The target is a bacterial nucleoside 2-deoxyribosyltransferase: MKRIYISGPMTGLPGLNYGAFHLTAHQLRALGYEVVNPAEKQSESEDLSWEEYLREDLQQMLTCDTIALLPGWQASKGAHLELHVAHRVGMQIVDVEQLHRQEIAQEVDHAQT

The starting binder is an antibody Fv: VH: QVQLQESGPGLVKPSETLSLTCTVSGFSLKNSAIHWVRQAPGKGLEWLGVILYTGSAAYNTPFTSRLTISVDTSKNQFSLKLSSVTAADTAVYYCARQYKLSIDHWGQGTLVTVSS VL: EIVLTQSPDFQSVTPKEKVTITCRASQSVSVLFHWYQQKPDQSPKLLIKHIKILDSGIPSRFSGSGSGTDFTLTINSLEAEDAATYYCQQLGTDTVTFGQGTKLEIK

Computed backbone of the complex, before any changes:
Amino acid sequence: MKRIYISGPMTGLPGLNYGAFHLTAHQLRALGYEVVNPAEKQSESEDLSWEEYLREDLQQMLTCDTIALLPGWQASKGAHLELHVAHRVGMQIVDVEQLHRQEIAQEVDHAQT
Amino acid sequence: QVQLQESGPGLVKPSETLSLTCTVSGFSLKNSAIHWVRQAPGKGLEWLGVILYTGSAAYNTPFTSRLTISVDTSKNQFSLKLSSVTAADTAVYYCARQYKLSIDHWGQGTLVTVSS
Amino acid sequence: EIVLTQSPDFQSVTPKEKVTITCRASQSVSVLFHWYQQKPDQSPKLLIKHIKILDSGIPSRFSGSGSGTDFTLTINSLEAEDAATYYCQQLGTDTVTFGQGTKLEIK
Repeated sequence: MKRIYISGPMTGLPGLNYGAFHLTAHQLRALGYEVVNPAEKQSESEDLSWEEYLREDLQQMLTCDTIALLPGWQASKGAHLELHVAHRVGMQIVDVEQLHRQEIAQEVDHAQT
Repeated sequence: QVQLQESGPGLVKPSETLSLTCTVSGFSLKNSAIHWVRQAPGKGLEWLGVILYTGSAAYNTPFTSRLTISVDTSKNQFSLKLSSVTAADTAVYYCARQYKLSIDHWGQGTLVTVSS
Repeated sequence: EIVLTQSPDFQSVTPKEKVTITCRASQSVSVLFHWYQQKPDQSPKLLIKHIKILDSGIPSRFSGSGSGTDFTLTINSLEAEDAATYYCQQLGTDTVTFGQGTKLEIK
């Protein structure tokens, strides 16, 4: 697991769940992963359609070996599509809590040495 | 040594803007997030928001209209501005470091009193 | 929003006794669940991280347990220095919630 794409709901109220993407990206990078965070990609214009954003997001995702799912991803059409593509192209599929549990387990093992 | 130090005016008049600074040292900003938490006298802890060194921030819902958190990485400083304060905003204000998956260090806190 | 409700709000305890503090979440929370100790006129101090892992330097008389919505902090043999207010905390992806606190006094 080398390069992780973060997937989850981005639409809704002001803020668009960007905080969850950014904090998750920061946490995973602090753990040593290389992270692609679609919320960080600032396209040239806010005028992009949903389909254009999705095309850009899929291009970024296909550079990754792993998709990490944020809580609430089940309500997102974009996340469902990204997950389907990730599955079909053989990416590793995890949720963010699973990555947190793996890090916590490693911390316990390291502290005991 | 991880250090966080809050500073600010101590006294703020109602309807004005409360401004605080958190100066940090002894850790890399790139692997940490800075939280702001307050505690009214005799009350519990209330989370206000979090900010990354990139300037990306998230706020507790009741504060989204009045609260701005910012960072100046060249000075290792994080700032909090809370507009339109009332007596209900009287509290000790803390900044705290999240490293990896937990908040592990807190500043000493600074009391802000909102009074005429 | 996830609400954390602690019980009891206050407890007066005899030294060397076992103390149990509970924290109930309004919905399931992740392993990013922590306990803090705050002594009078001091900043909060991380006590237990990730439900059950003691932070560095925390005495072994402290322990944590639980999952999902129900969590427990235990002090197996209370010391006078443990008189403090204890807070549970969940660390969400974009929200943070604290319990209302449990104050322990020694008699």

Numbering runs sequentially along each chain. Binder residues are marked VH or VL, and unmarked residues belong to the target. All structures and binding effects are computed rather than measured.

The site lies mainly on two helical stretches. On one, VH Ser32, VH Leu52 and VH Ser56 gather around His22 and His26, while CDR-L3 meets Ala20. On the other, VH Leu101, VL Val31 and VL Leu32 cover His100, Arg101 and Ile104 between them, and VH Lys100 forms a salt bridge with Glu103.

## Round 1

With VH N31K and VL V31L applied, predicted binding is enhanced. VH Lys31 only grazes His26 and Ala30, as the asparagine did, and VL Leu31 keeps valine's partners, Arg101 and Ile104. Elsewhere, VH Ala33 gains a backbone hydrogen bond to His26, while VL Ser30 leaves Glu97. The contacts single out neither substitution, and both are carried forward.

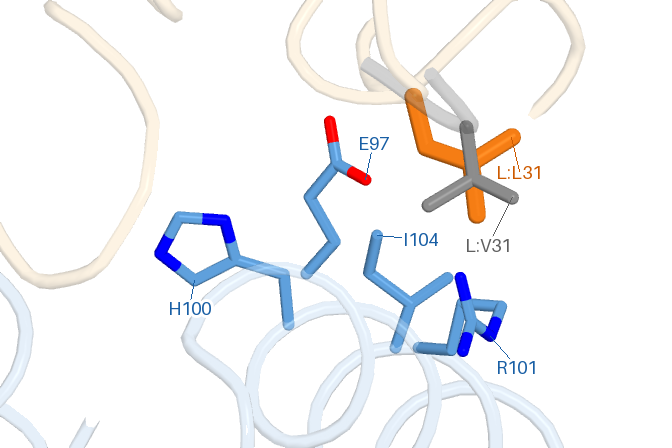
VL V31L beside Glu97, His100, Arg101 and Ile104, with the old side chain gray, the new one orange and target residues blue. Throughout, dashed lines are the polar contacts of just the one model drawn; some don't hold up in repeat predictions, and the text doesn't count them.

## Round 2

Carrying VH S32R and VH K100M, the binder is expected to attach far less firmly than the best design so far. No reliable pose emerges. Methionine cannot reproduce the lysine's salt bridge to Glu103, and arginine may crowd His26, where serine made a backbone hydrogen bond. Either could be responsible, and neither is kept.

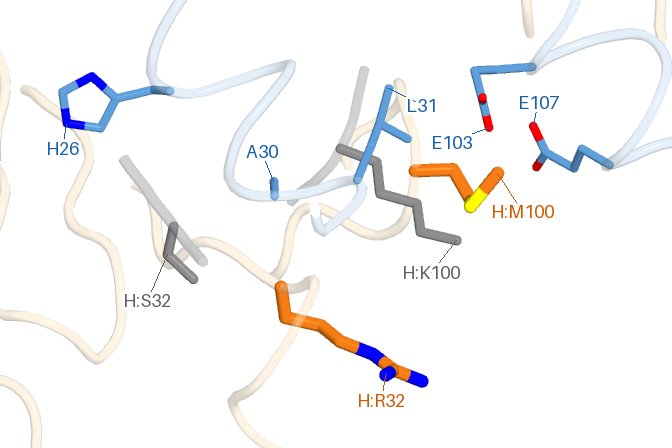
VH K100M and VH S32R with His26, Ala30, Leu31 and Glu103.

## Round 3

In the model, VH Q98F renders the binder stickier toward the target. Glutamine lay against His26 and made a backbone hydrogen bond to it, whereas phenylalanine rests on Gln27 and Ala30, plausibly burying more nonpolar surface. His26 also trades its backbone hydrogen bonds with CDR-H1 for one with VH Ser56. This lone substitution earns the credit and is retained.

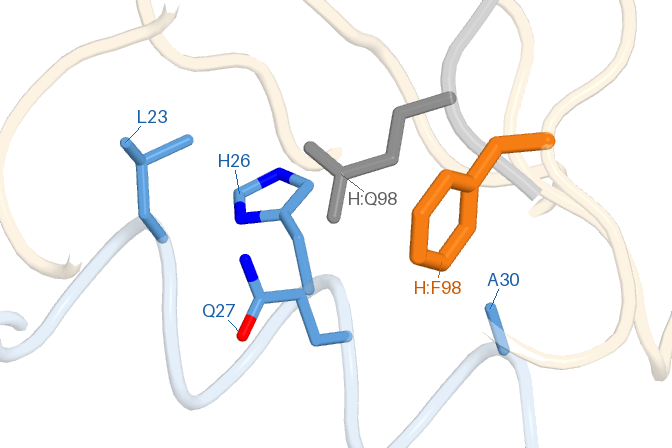
VH Q98F with Leu23, His26, Gln27 and Ala30.

## Round 4

With VL L32G, VL I53V and VL D94N in place, computed binding is far weaker than for the best design so far, which stands. The variant cannot be placed with confidence. Glycine removes the side chain that covered His100, a plausible cost, but the aspartate also lay against Gly19 and Ala20. The isoleucine only skimmed Ile104 and Val108.

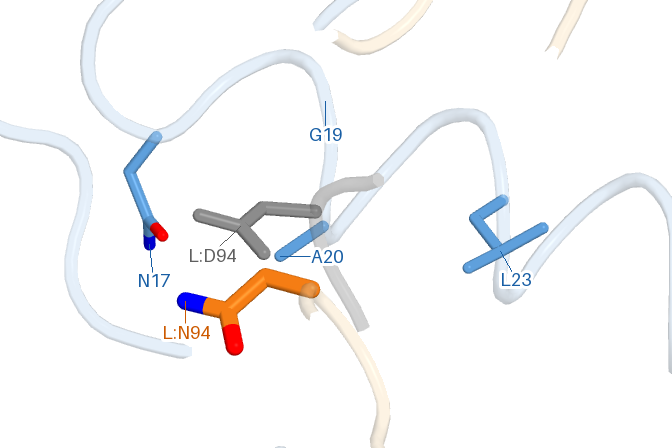
VL D94N with Asn17, Gly19, Ala20 and Leu23.

## Round 5

With VL L91R and VL G92H applied, modelled binding is reduced. Leucine brushed Gln27, and arginine merely brushes Leu23 and His100. Histidine reaches Pro71, where glycine had no steady partner, but the pose shifts and CDR-H2 loses contacts with His26 and Arg29. The added bulk may disturb the fit, and both substitutions are dropped.

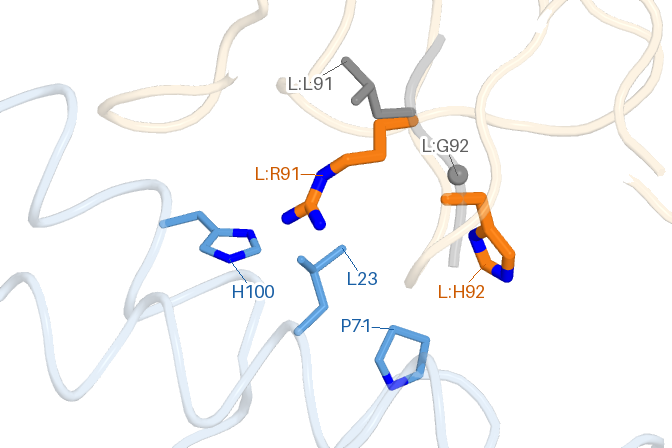
VL L91R and VL G92H with Leu23, Pro71 and His100, the old binder overlaid on the new pose.

## Round 6

Carrying VH S56I, the binder is predicted to attach less firmly. Serine's backbone hydrogen bond to His26 disappears, and isoleucine makes only glancing contact with Glu40. In this setting the larger, nonpolar side chain apparently finds nothing to repay the loss, so the substitution is set aside.

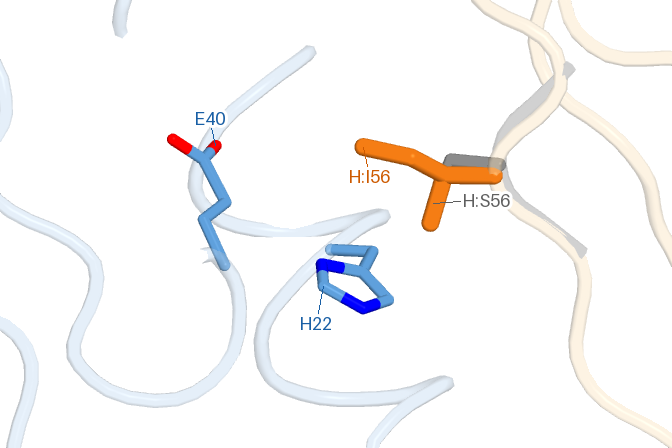
VH S56I with His22 and Glu40, the old binder overlaid on the new pose.

## Round 7

Together, VH L101P and VL T93R render the modelled binder far less sticky, and they are discarded. There is no dependable structure to inspect. The leucine sat against Leu31, His100 and Glu103, while the threonine only grazed Gly19, Ala20 and Leu23. Proline could sacrifice that packing and distort CDR-H3, though arginine may contribute too.

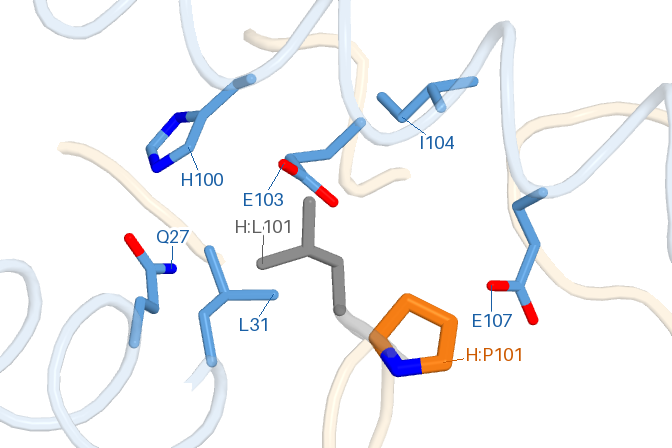
VH L101P with Leu31, His100, Glu103 and Ile104.

## Round 8

With VH L101F and VL T93P in place, predicted binding is far weaker than for the best design so far. Again the pose is uncertain, and neither is kept. Phenylalanine is nonpolar but may not fit leucine's place between Leu31 and His100, while proline may constrain CDR-L3. The same two positions changed in round 7, so their effects remain entangled.

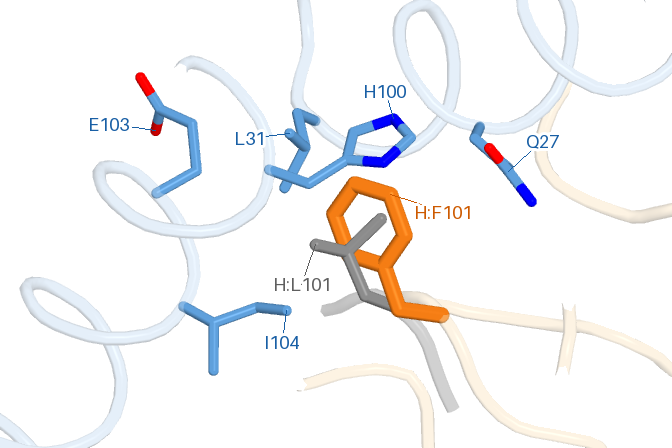
VH L101F with Gln27, Leu31, His100 and Glu103.

## Round 9

With VH S32F, VH V50T and VH K100N applied, computed binding is sharply reduced, and all three are rejected. No trustworthy pose results. Asparagine lacks the charge that paired with Glu103, threonine adds polarity where valine met His26, and phenylalanine adds bulk near Ala30. As in round 2, VH positions 32 and 100 change together, so neither can be blamed alone.

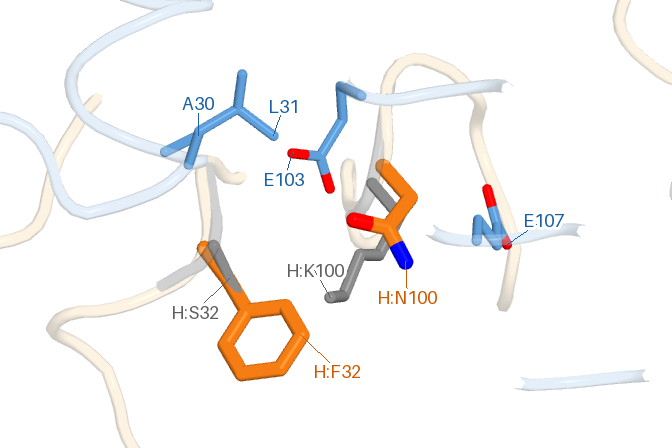
VH K100N and VH S32F with Ala30, Leu31 and Glu103, the variant overlaid on the earlier pose.

## Round 10

Carrying VH A58N and VH F98K, the binder is expected to attach less firmly. VH position 58 stays marginal, moving from His22 and His26 toward Gly19 and Leu23. Lysine only skims Gln27, whereas phenylalanine pressed against both Gln27 and Ala30. Given round 3, losing the ring is the likelier cause. Neither substitution goes forward.

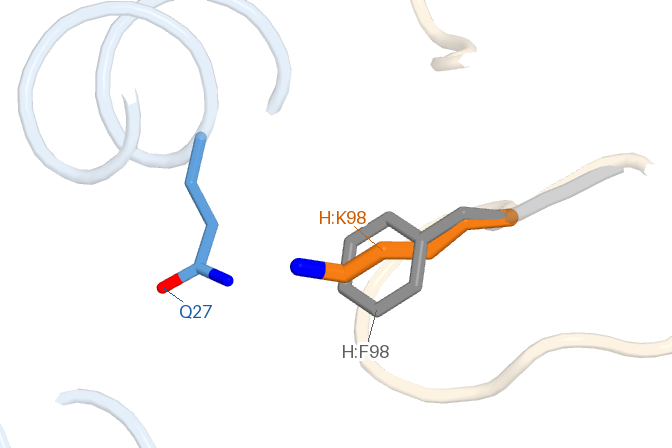
VH F98K with Gln27, the old binder overlaid on the new pose.

## Round 11

VH A57L, VL T93I and VL D94N are predicted to render the binder far less sticky, and are dropped. The first two positions touch the target lightly before and after, while asparagine loosens aspartate's contact with Gly19 and Ala20. VH Ser56 also loses its hydrogen bond to His26, and VH Lys100 its salt bridge to Glu103, suggesting that the disturbance spreads across the interface.

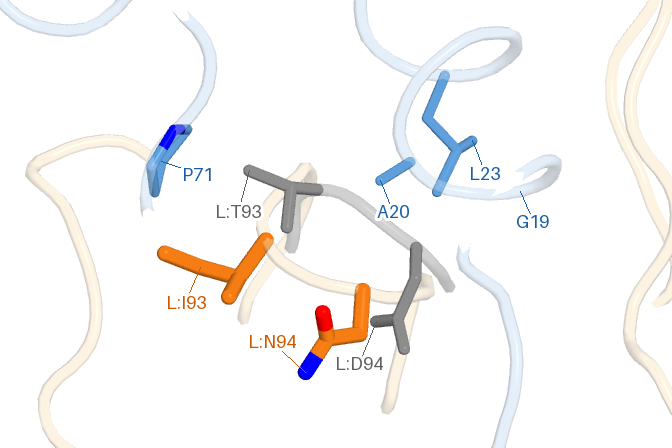
VL D94N and VL T93I with Gly19, Ala20, Leu23 and Pro71.

## Round 12

With VL D94T in place, modelled binding is about the same as for the best design so far, which remains unchanged. Threonine keeps aspartate's contact with Ala20 but not with Gly19. A negative charge therefore seems unnecessary here.

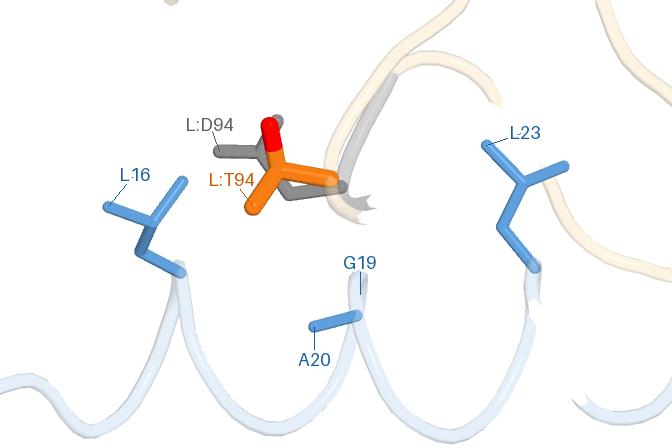
VL D94T with Leu16, Gly19, Ala20 and Leu23.

## Round 13

With VH S56I, VL L31V and VL D94T applied, predicted binding is enhanced, and all three are kept. VH Ile56 gives up serine's bond to His26 but now rests on His22, while VH Ser32 regains its backbone hydrogen bond to His26. The restored VL Val31 keeps Arg101 and Ile104 and adds a backbone hydrogen bond to Glu97. VL Thr94 holds Ala20 and exchanges Gly19 for Leu23.

Alone, VH S56I was unfavorable and VL D94T neutral. The gain may come from the valine or from the combination, since VL L31V is not tested separately.

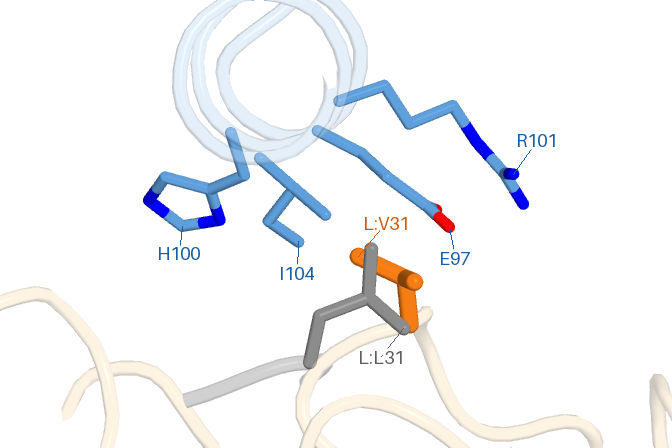
VL L31V with Glu97, His100, Arg101 and Ile104.

## Round 14

Carrying VH K30P and VH L52M, the binder is expected to attach far less firmly, so neither is adopted. Proline loses lysine's light touch on His26 and Ala30, while methionine keeps His26 but swaps Leu23 for His22. Their neighbors suffer too: VH Lys31 leaves Ala30 and VH Tyr53 leaves His26. Either substitution may unsettle these adjacent loops.

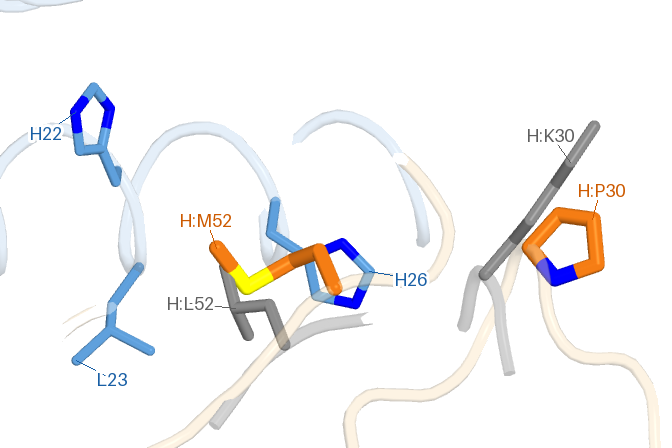
VH L52M and VH K30P with His22, Leu23 and His26.

## Round 15

In the model, VH Y53R and VH I56P render the binder less sticky, and both are discarded. Tyrosine lay against His26, but arginine finds no steady partner. Proline trades His22 for Glu40 and a backbone hydrogen bond to His26. The pose shifts and VH Ser32 loses its own bond to His26, so the new contacts apparently fail to offset the losses.

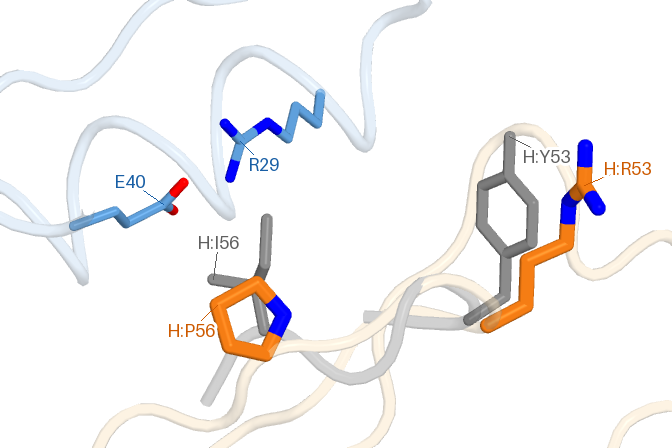
VH I56P and VH Y53R with Arg29 and Glu40, the old binder overlaid on the new pose.

## What the target asks of a binder

The best design overall comes from round 13 and is predicted to bind far better than the start. It carries VH N31K, VH S56I, VH Q98F and VL D94T, and its interface is modelled with confidence.

Its sequence is: VH: QVQLQESGPGLVKPSETLSLTCTVSGFSLKKSAIHWVRQAPGKGLEWLGVILYTGIAAYNTPFTSRLTISVDTSKNQFSLKLSSVTAADTAVYYCARFYKLSIDHWGQGTLVTVSS VL: EIVLTQSPDFQSVTPKEKVTITCRASQSVSVLFHWYQQKPDQSPKLLIKHIKILDSGIPSRFSGSGSGTDFTLTINSLEAEDAATYYCQQLGTTTVTFGQGTKLEIK

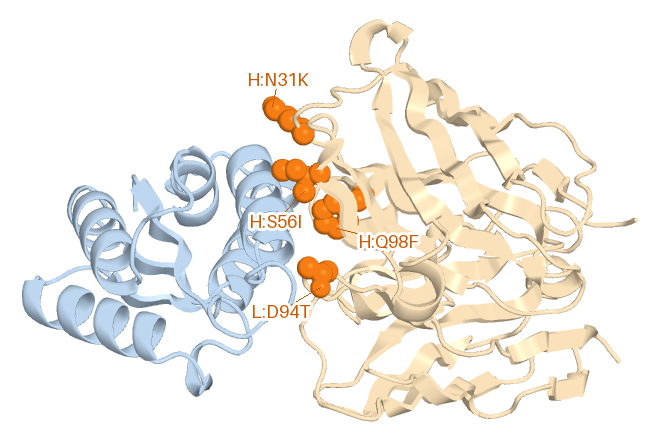
The final complex, with the target pale blue, the binder pale orange and side chains that differ from the start as orange spheres.

The predictions favor nonpolar and aromatic packing along both helical stretches. The clearest evidence supports phenylalanine at VH 98, against Gln27. Nearby, VH Val50, VH Leu52 and VH Tyr53 cover Leu23 and His26, and small VH Ser32 makes a backbone hydrogen bond to His26. VH Ile56 on His22 and VL Thr94 on Ala20 and Leu23 are favored only as a set with VL Val31.

On the second stretch, the models favor aliphatic side chains: VH Leu101 spanning from Leu31 to His100 and Ile104, VL Val31 on Arg101 and Ile104, and VL Leu32 on His100. Keeping VH Lys100 is prudent, although its salt bridge is not among the final contacts.

The predictions disfavor bulk at VH 32 or VL 91 and 92, positive charge in place of the rings at VH 53 and 98, glycine at VL 32, asparagine at VL 94, and proline in the contact loops. Each of these warnings rests on substitutions made in combination, so none is established for one position alone.